# A minibinder for the glycine cleavage system H protein

A phenylalanine on a β-strand is the only aromatic side chain at this site on the glycine cleavage system H protein from Lachnospiraceae. Around it lie a methionine, acidic residues on strand and helix, and a loop bearing lysines. The structures and effects on binding described here all come from computation, with no experiment behind them.

Target sequence: MSERLYSNKHTWVLQDGDYATIGITDFLQEKLGAIMFINLPEVGEKLIVGKQFGDIESKKTVMDLEAPINGDVVEVNDELDDEPDMINEAPYDSWFIKVKIDSIPDDLLNEDEYQKKISQPWMQNH

Starting binder: SRFARQVAEYARLPPDELFDILDAMSDAEFGAYHEALRRNLEDPLARDVLLVVFPVLRKRKREARR

Folding the sequences together gives this model.
Amino acid sequence: MSERLYSNKHTWVLQDGDYATIGITDFLQEKLGAIMFINLPEVGEKLIVGKQFGDIESKKTVMDLEAPINGDVVEVNDELDDEPDMINEAPYDSWFIKVKIDSIPDDLLNEDEYQKKISQPWMQNH
Amino acid sequence: SRFARQVAEYARLPPDELFDILDAMSDAEFGAYHEALRRNLEDPLARDVLLVVFPVLRKRKREARR
């Protein structure tokens, strides 16, 4: 039984044993609009908290993806190469990468904390 | 600039013709052009060209994974 954690950069982390899957939240995909392409790391690359691991290209912007945990990439979701709009349609089913966990920072938010953070007026418009 | 002029020329092409031009580029040329466009998103012509770049990018990604 696992519970999703959230970063302040609107990534979600779902842990299953020694591994986690990572994606972006419904809040972020809504702000980005139609996602056209996603650039993800290769298997074997290392994630370091706060450092870029990829980026997202929408019709109107390019946004860097910052790593929410430390670990090693063990799988990349290749379906998103052909169907990036799945991220808009089902963000929590559209995992980007699977990571062998080194560590999870203490400051990730649970669901209630995240929902409270994004409900503040200044966060809803950004 | 030469980049801005080329973008304007490409933006006027039918999408099918632009696709063929972009698809024929080397990986190095295509990658450099894609990067230049995404650094110039304030230009609506660059955004128009990017809409044709994305299908080419997806095609190249599929081919690289085979």

The 66-residue binder meets the target through helix 3, helix 4 and the loop between them. Each variant is built on the running best and compared with it.

## 1. Tryptophan in place of Phe54

The binder's Phe54, in helix 4, packs against the target's Met36, Phe37 and Glu57. With tryptophan here, predicted affinity rises sharply, and the variant becomes the running best.

Trp54 keeps Met36, trades Phe37 for Ser58 and Lys59, and hydrogen-bonds to Glu57. The indole probably suits this partly polar patch because it offers a broad face and an NH donor. Elsewhere, binder His34 settles against Glu57 and Arg58 against Pro84, while Leu51 eases away from Lys59.

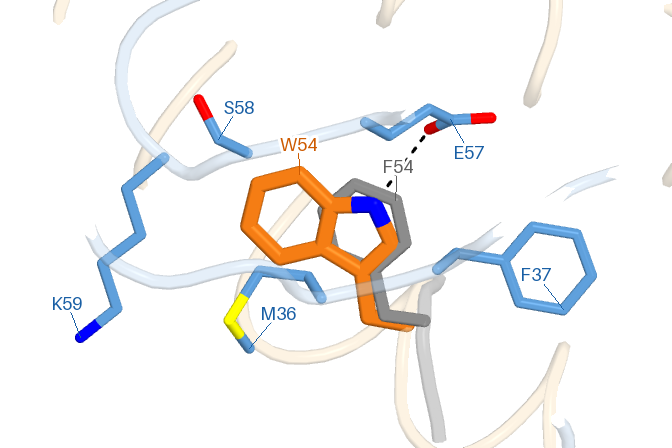
Tryptophan (orange) in place of Phe54 (gray), with target Met36, Phe37, Glu57, Ser58 and Lys59 in blue. These views use one predicted model apiece and draw its polar contacts as dashes; some don't hold up in repeat predictions, and the text doesn't count them.

## 2. Leucine in place of Arg58

Arg58, a turn further along helix 4, hydrogen-bonds to the backbone of target Met36 and lies against Phe37 and Pro84. The mutation is computed to be strongly unfavorable.

No reliable bound arrangement emerges. Leucine is shorter and has no side-chain donor, so the likely loss is arginine's ability to pack and reach the backbone at once.

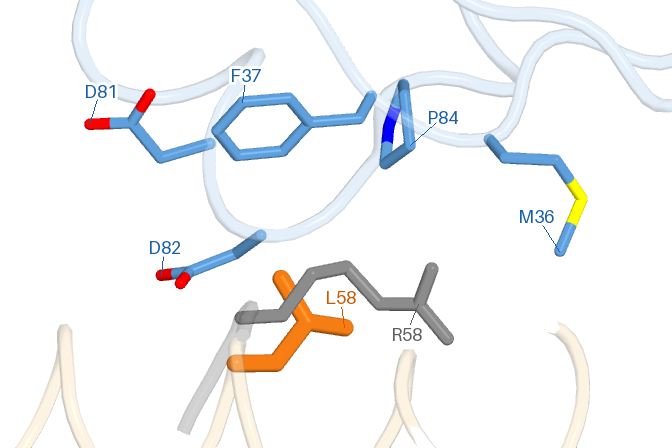
Leucine in place of Arg58, near target Met36, Phe37, Asp81, Asp82 and Pro84.

## 3. Arginine in place of Leu51

In the running best, Leu51 of helix 4 only grazes the target's Lys59. Predicted affinity falls with arginine, so leucine stays.

Arg51 finds no lasting partner on the target. A positive charge may be unwelcome so near a lysine, though the contacts do not establish this.

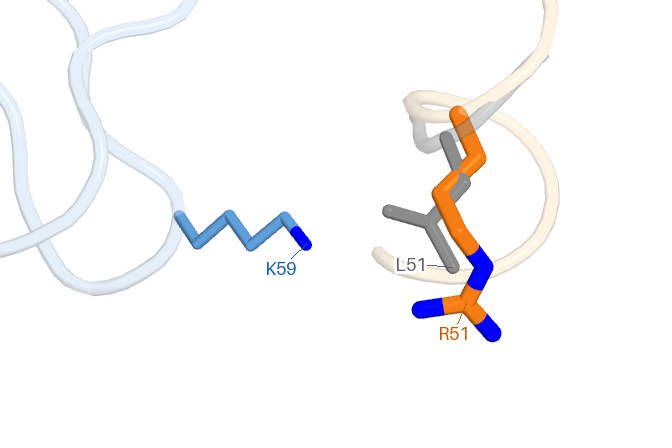
Arginine in place of Leu51, beside target Lys59.

## 4. Alanine in place of Phe19

Phe19 sits in binder helix 2 and has no regular contact with the target. Predicted affinity increases, and the mutation is carried forward.

Ala19 is no more involved, but binder Leu51 returns to Lys59 and Lys61 gains a salt bridge to Asp81. A small adjustment of the helices could be responsible; any effect appears indirect.

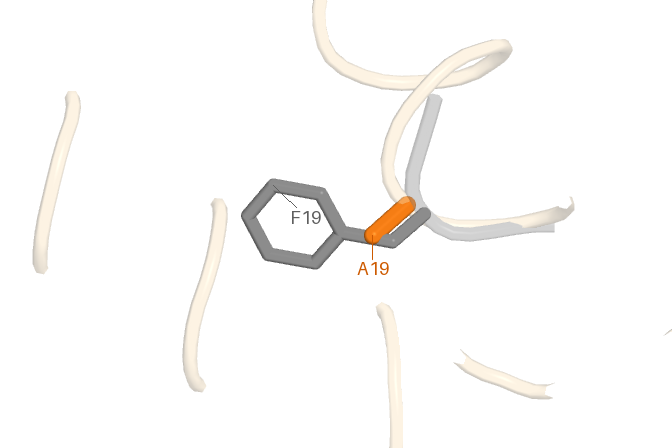
Alanine in place of Phe19, with no target residue close enough to draw.

## 5. Phenylalanine in place of Tyr33

Tyr33 belongs to binder helix 3 but does not engage the target. Removing its hydroxyl leaves predicted affinity about the same, and tyrosine is retained.

Phe33 also stays out of the interface. Binder Leu51 loses its packing on Lys59, apparently at little cost.

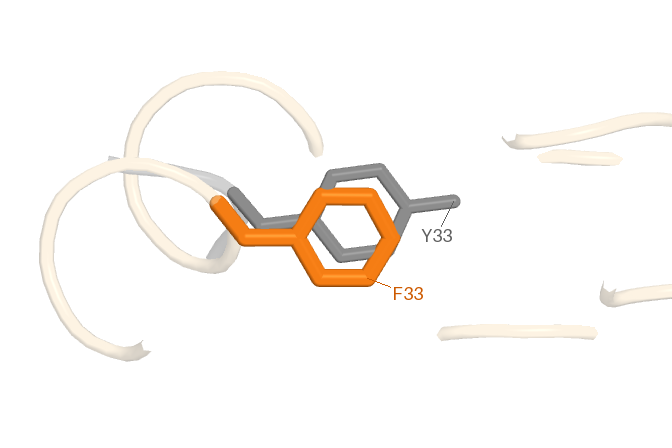
Phenylalanine in place of Tyr33, with no target residue nearby.

## 6. Glutamate in place of Ala8

Ala8 lies in binder helix 1, outside the interface. The mutation is computed to be neutral and is not kept.

Glu8 forms no steady contact, which presumably lets an acidic target tolerate its charge. Binder Arg62 stops packing against Asp82.

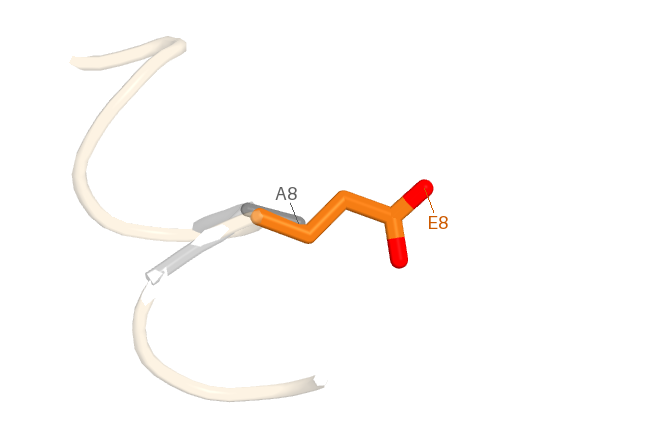
Glutamate in place of Ala8, with no target residue in range.

## 7. Proline in place of Arg38

From binder helix 3, Arg38 makes salt bridges to the target's Asp55 and Glu57 and packs on Glu57 and Val62. Predicted affinity drops steeply.

The complex can no longer be modelled with confidence. Losing the charge pairing is a likely cause, and proline may also distort the helix.

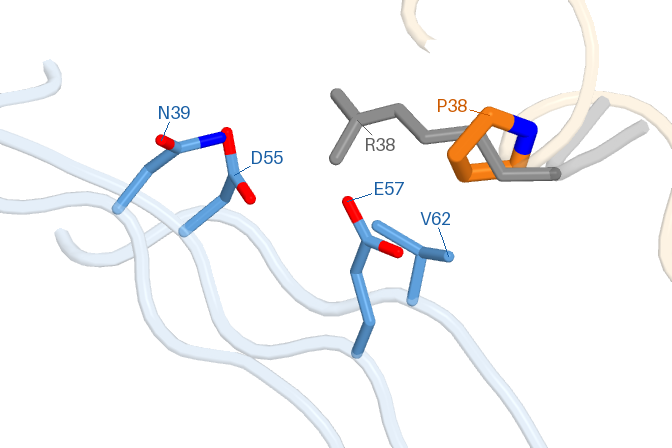
Proline in place of Arg38, facing target Asn39, Asp55, Glu57 and Val62.

## 8. Proline in place of Ser26

Ser26 occupies the binder loop before helix 3, clear of the target. Predicted affinity holds about level, and the running best stands.

Pro26 adds no contacts. This loop seems able to accommodate the restricted backbone.

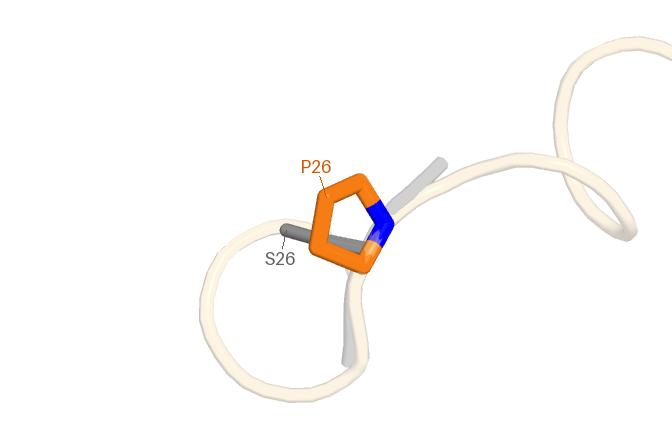
Proline in place of Ser26, with no target residue close by.

## 9. Arginine in place of Ala36, phenylalanine in place of Trp54

Binder Ala36, in helix 3, has no target partner, whereas Trp54 packs on Met36, Ser58 and Lys59 and hydrogen-bonds to Glu57. Together the mutations are computed to be unfavorable, and neither is kept.

Arg36 makes no stable contact, and Phe54 returns to Met36, Phe37 and Glu57 without the hydrogen bond. Binder His34, Lys61 and Arg62 lose some packing, while Arg58 picks up Asp82. Variant 1 points to the missing indole, although Arg36 may contribute.

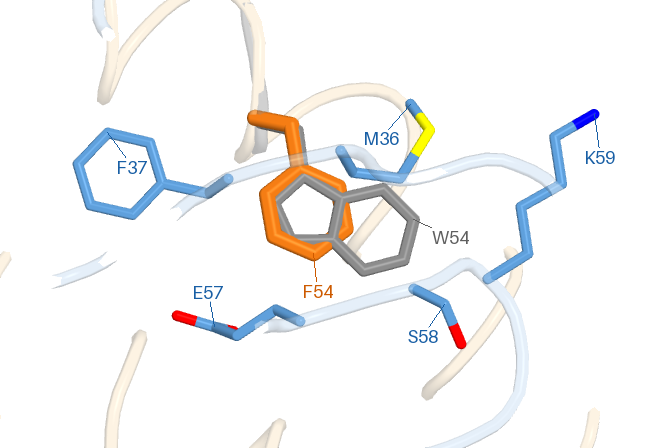
Phenylalanine in place of Trp54, among target Met36, Phe37, Glu57, Ser58 and Lys59.

## 10. Asparagine in place of Lys61, glutamate in place of Arg65

Near the end of binder helix 4, Lys61 rests on the target's Phe37 and forms a salt bridge with Asp81. Arg65 packs on Asp78, hydrogen-bonds to its backbone, and pairs with Asp81 and Asp82. Predicted affinity decreases greatly.

Asn61 retains only Phe37, and Glu65 brings negative charge close to Asp78 and Asp81. Lost attraction and new repulsion plausibly combine, but their shares cannot be separated.

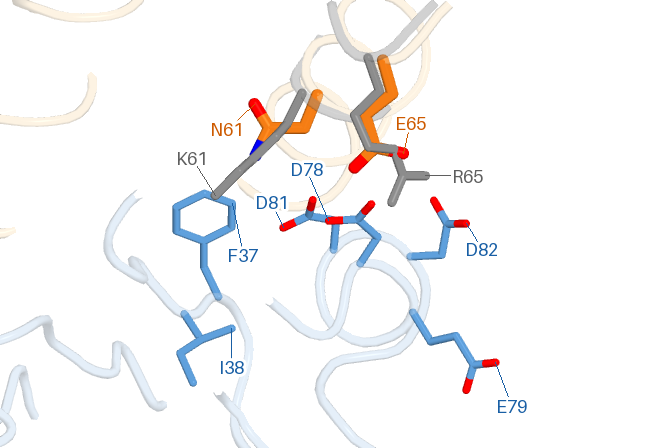
Asparagine in place of Lys61 and glutamate in place of Arg65, near target Phe37, Asp78, Asp81 and Asp82.

## 11. Proline in place of Ser26, isoleucine in place of Leu41

Binder Ser26 is outside the interface, while Leu41, in the loop after helix 3, touches the target's Thr61. The pair is computed to be favorable, and both mutations enter the running best.

Pro26 remains uninvolved, but Ile41 reaches Val62 as well as Thr61. Because proline alone was neutral in variant 8, isoleucine probably supplies the gain, its β-branched shape fitting this small nonpolar surface more closely.

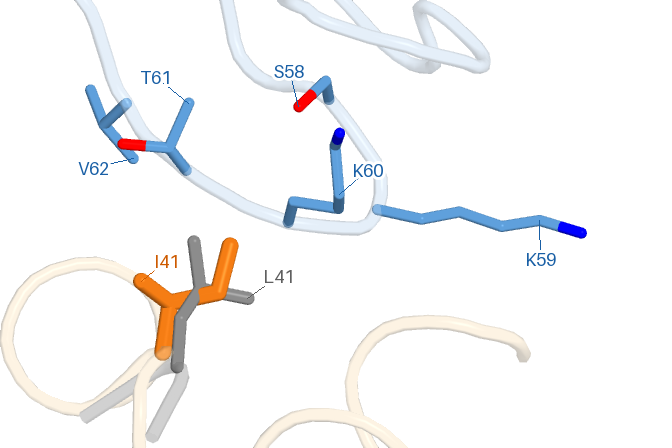
Isoleucine in place of Leu41, alongside the target stretch from Ser58 to Val62.

## 12. Glutamate in place of Ala8

On the updated binder, Ala8 still has no target partner. Predicted affinity is again essentially unchanged, so alanine remains.

Glu8 stays out of the interface, and the added packing of binder Arg58 on Asp82 seems to matter little.

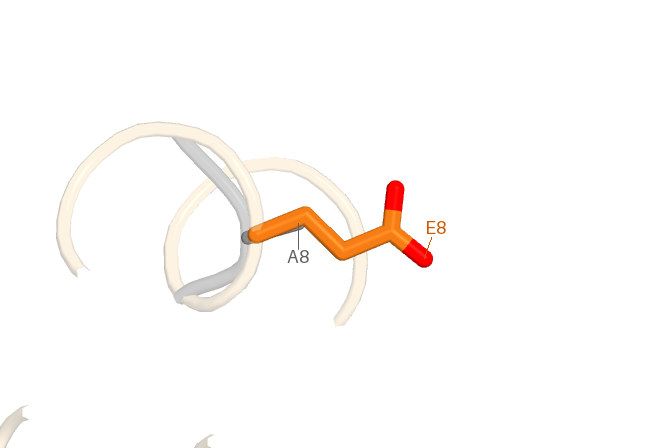
Glutamate in place of Ala8, with no target residue near enough to show.

## 13. Glutamate in place of Arg38

Binder Arg38 still pairs with Asp55 and Glu57 and leans on Val62. Reversing its charge is computed to be highly unfavorable.

The binder has no dependable placement on the target. Glutamate would forfeit the salt bridges and face the target's carboxylates, which probably repel it.

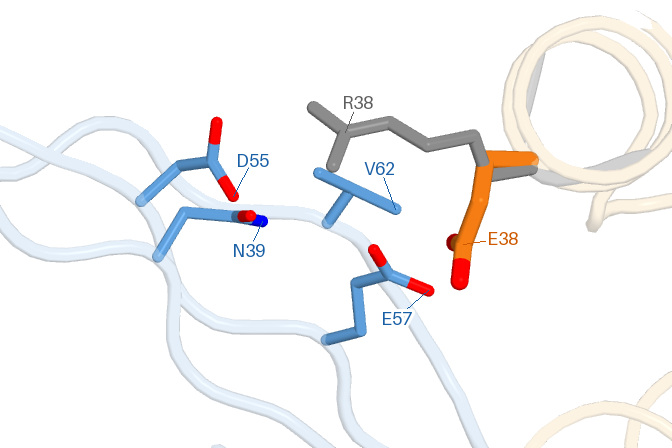
Glutamate in place of Arg38, laid onto the earlier design's pose near target Asn39, Asp55, Glu57 and Val62.

## 14. Leucine in place of Ile41, phenylalanine in place of Trp54

Binder Ile41 covers Thr61 and Val62, and Trp54 spans Met36 and Glu57 through Lys59, hydrogen-bonding to Glu57. With both starting residues restored, predicted affinity falls a long way.

Leu41 gives up Val62. Phe54 regains Phe37 but loses Ser58, Lys59 and the hydrogen bond, and binder His34 no longer packs on Glu57. Variants 1 and 11 suggest that both reversions contribute.

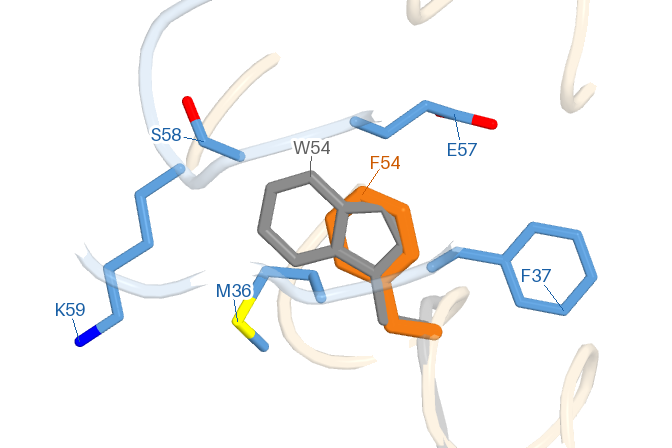
Phenylalanine in place of Trp54, shown with target Met36, Phe37, Glu57, Ser58 and Lys59.

## 15. Alanine in place of Trp54, arginine in place of Lys61

Binder Trp54 lies across Met36 and the Glu57 to Lys59 segment, while Lys61 packs and pairs with Asp81. The result is a large decrease in predicted affinity.

No convincing complex is obtained. Arginine preserves the charge whereas alanine removes the whole indole, making position 54 the likelier cause, but neither mutation is tested alone.

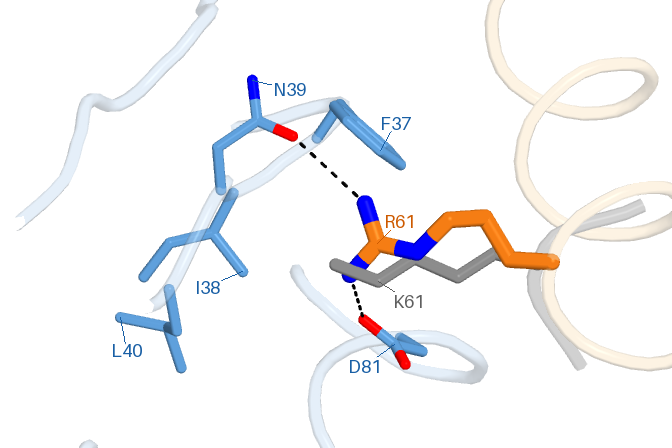
Arginine in place of Lys61, near target Phe37, Ile38, Asn39, Leu40 and Asp81.

## 16. Alanine in place of Arg38

This mutation trims away the binder side chain that pairs with Asp55 and Glu57 and rests on Val62. Predicted affinity falls sharply.

Ala38 merely brushes Glu57 and Val62, and binder His34 gains contact with Phe37 as Arg58 loses it. Alanine suits helices and carries no charge, so the loss of arginine's own interactions probably underlies all three results at this position.

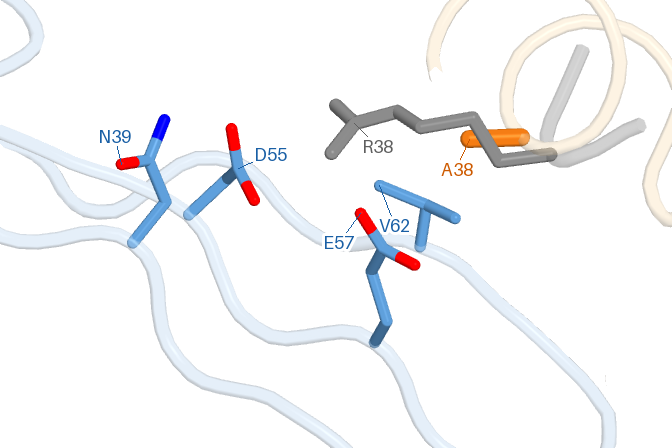
Alanine in place of Arg38, opposite target Asn39, Asp55, Glu57 and Val62.

## 17. Glutamine in place of Arg47

Arg47, early in binder helix 4, makes only glancing contact with the target's Lys59. Predicted affinity scarcely moves, and arginine is retained.

Gln47 packs against Lys60, while binder Arg65 loses its hydrogen bond to the Asp78 backbone. These changes may offset each other, or both may be minor.

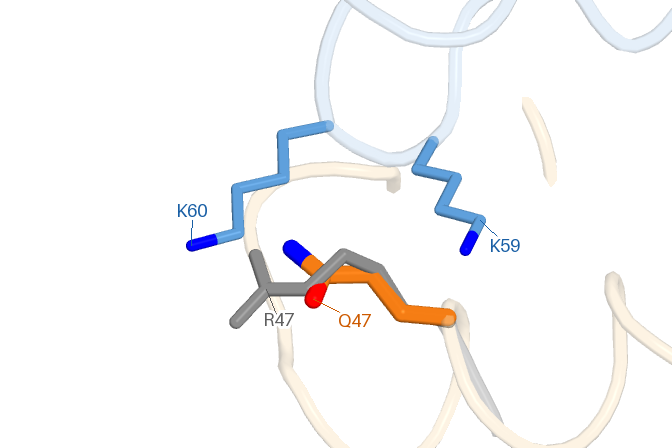
Glutamine in place of Arg47, beside target Lys59 and Lys60.

## The final design

Variant 11 is the overall best, carrying Ala19, Pro26, Ile41 and Trp54. Its interface is modelled with confidence, and its predicted affinity is far above that of the starting binder.

Final binder: SRFARQVAEYARLPPDELADILDAMPDAEFGAYHEALRRNIEDPLARDVLLVVWPVLRKRKREARR

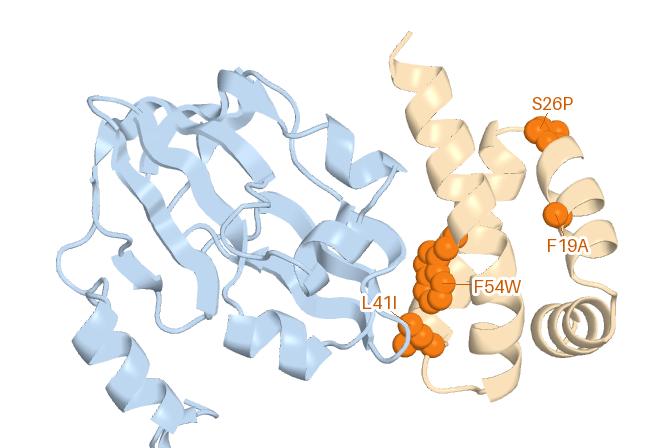
The final complex, with the target pale blue, the binder pale orange and the side chains that differ from the start as orange spheres.

## What this target wants

The predictions favor positive charge opposite both acidic patches: arginine at binder position 38 for the target's Asp55 and Glu57, and Lys61, Arg62 and Arg65 for the aspartates at 78, 81 and 82. Between them, they favor tryptophan at 54, packing and hydrogen-bonding to Glu57, and arginine at 58, lying on Phe37 and reaching the Met36 backbone. Isoleucine appears to suit position 41, against Thr61 and Val62. Binder His34, Leu51 and Leu57 complete the modelled interface, although His34 and Leu57, like Arg62, are never varied. Away from the target, alanine is preferred to phenylalanine at 19, for reasons that remain unclear.

The computed results argue against acids facing either acidic patch, losing the arginine at 38 or 58, shrinking the side chain at 54, and placing arginine at 51 near the target's Lys59.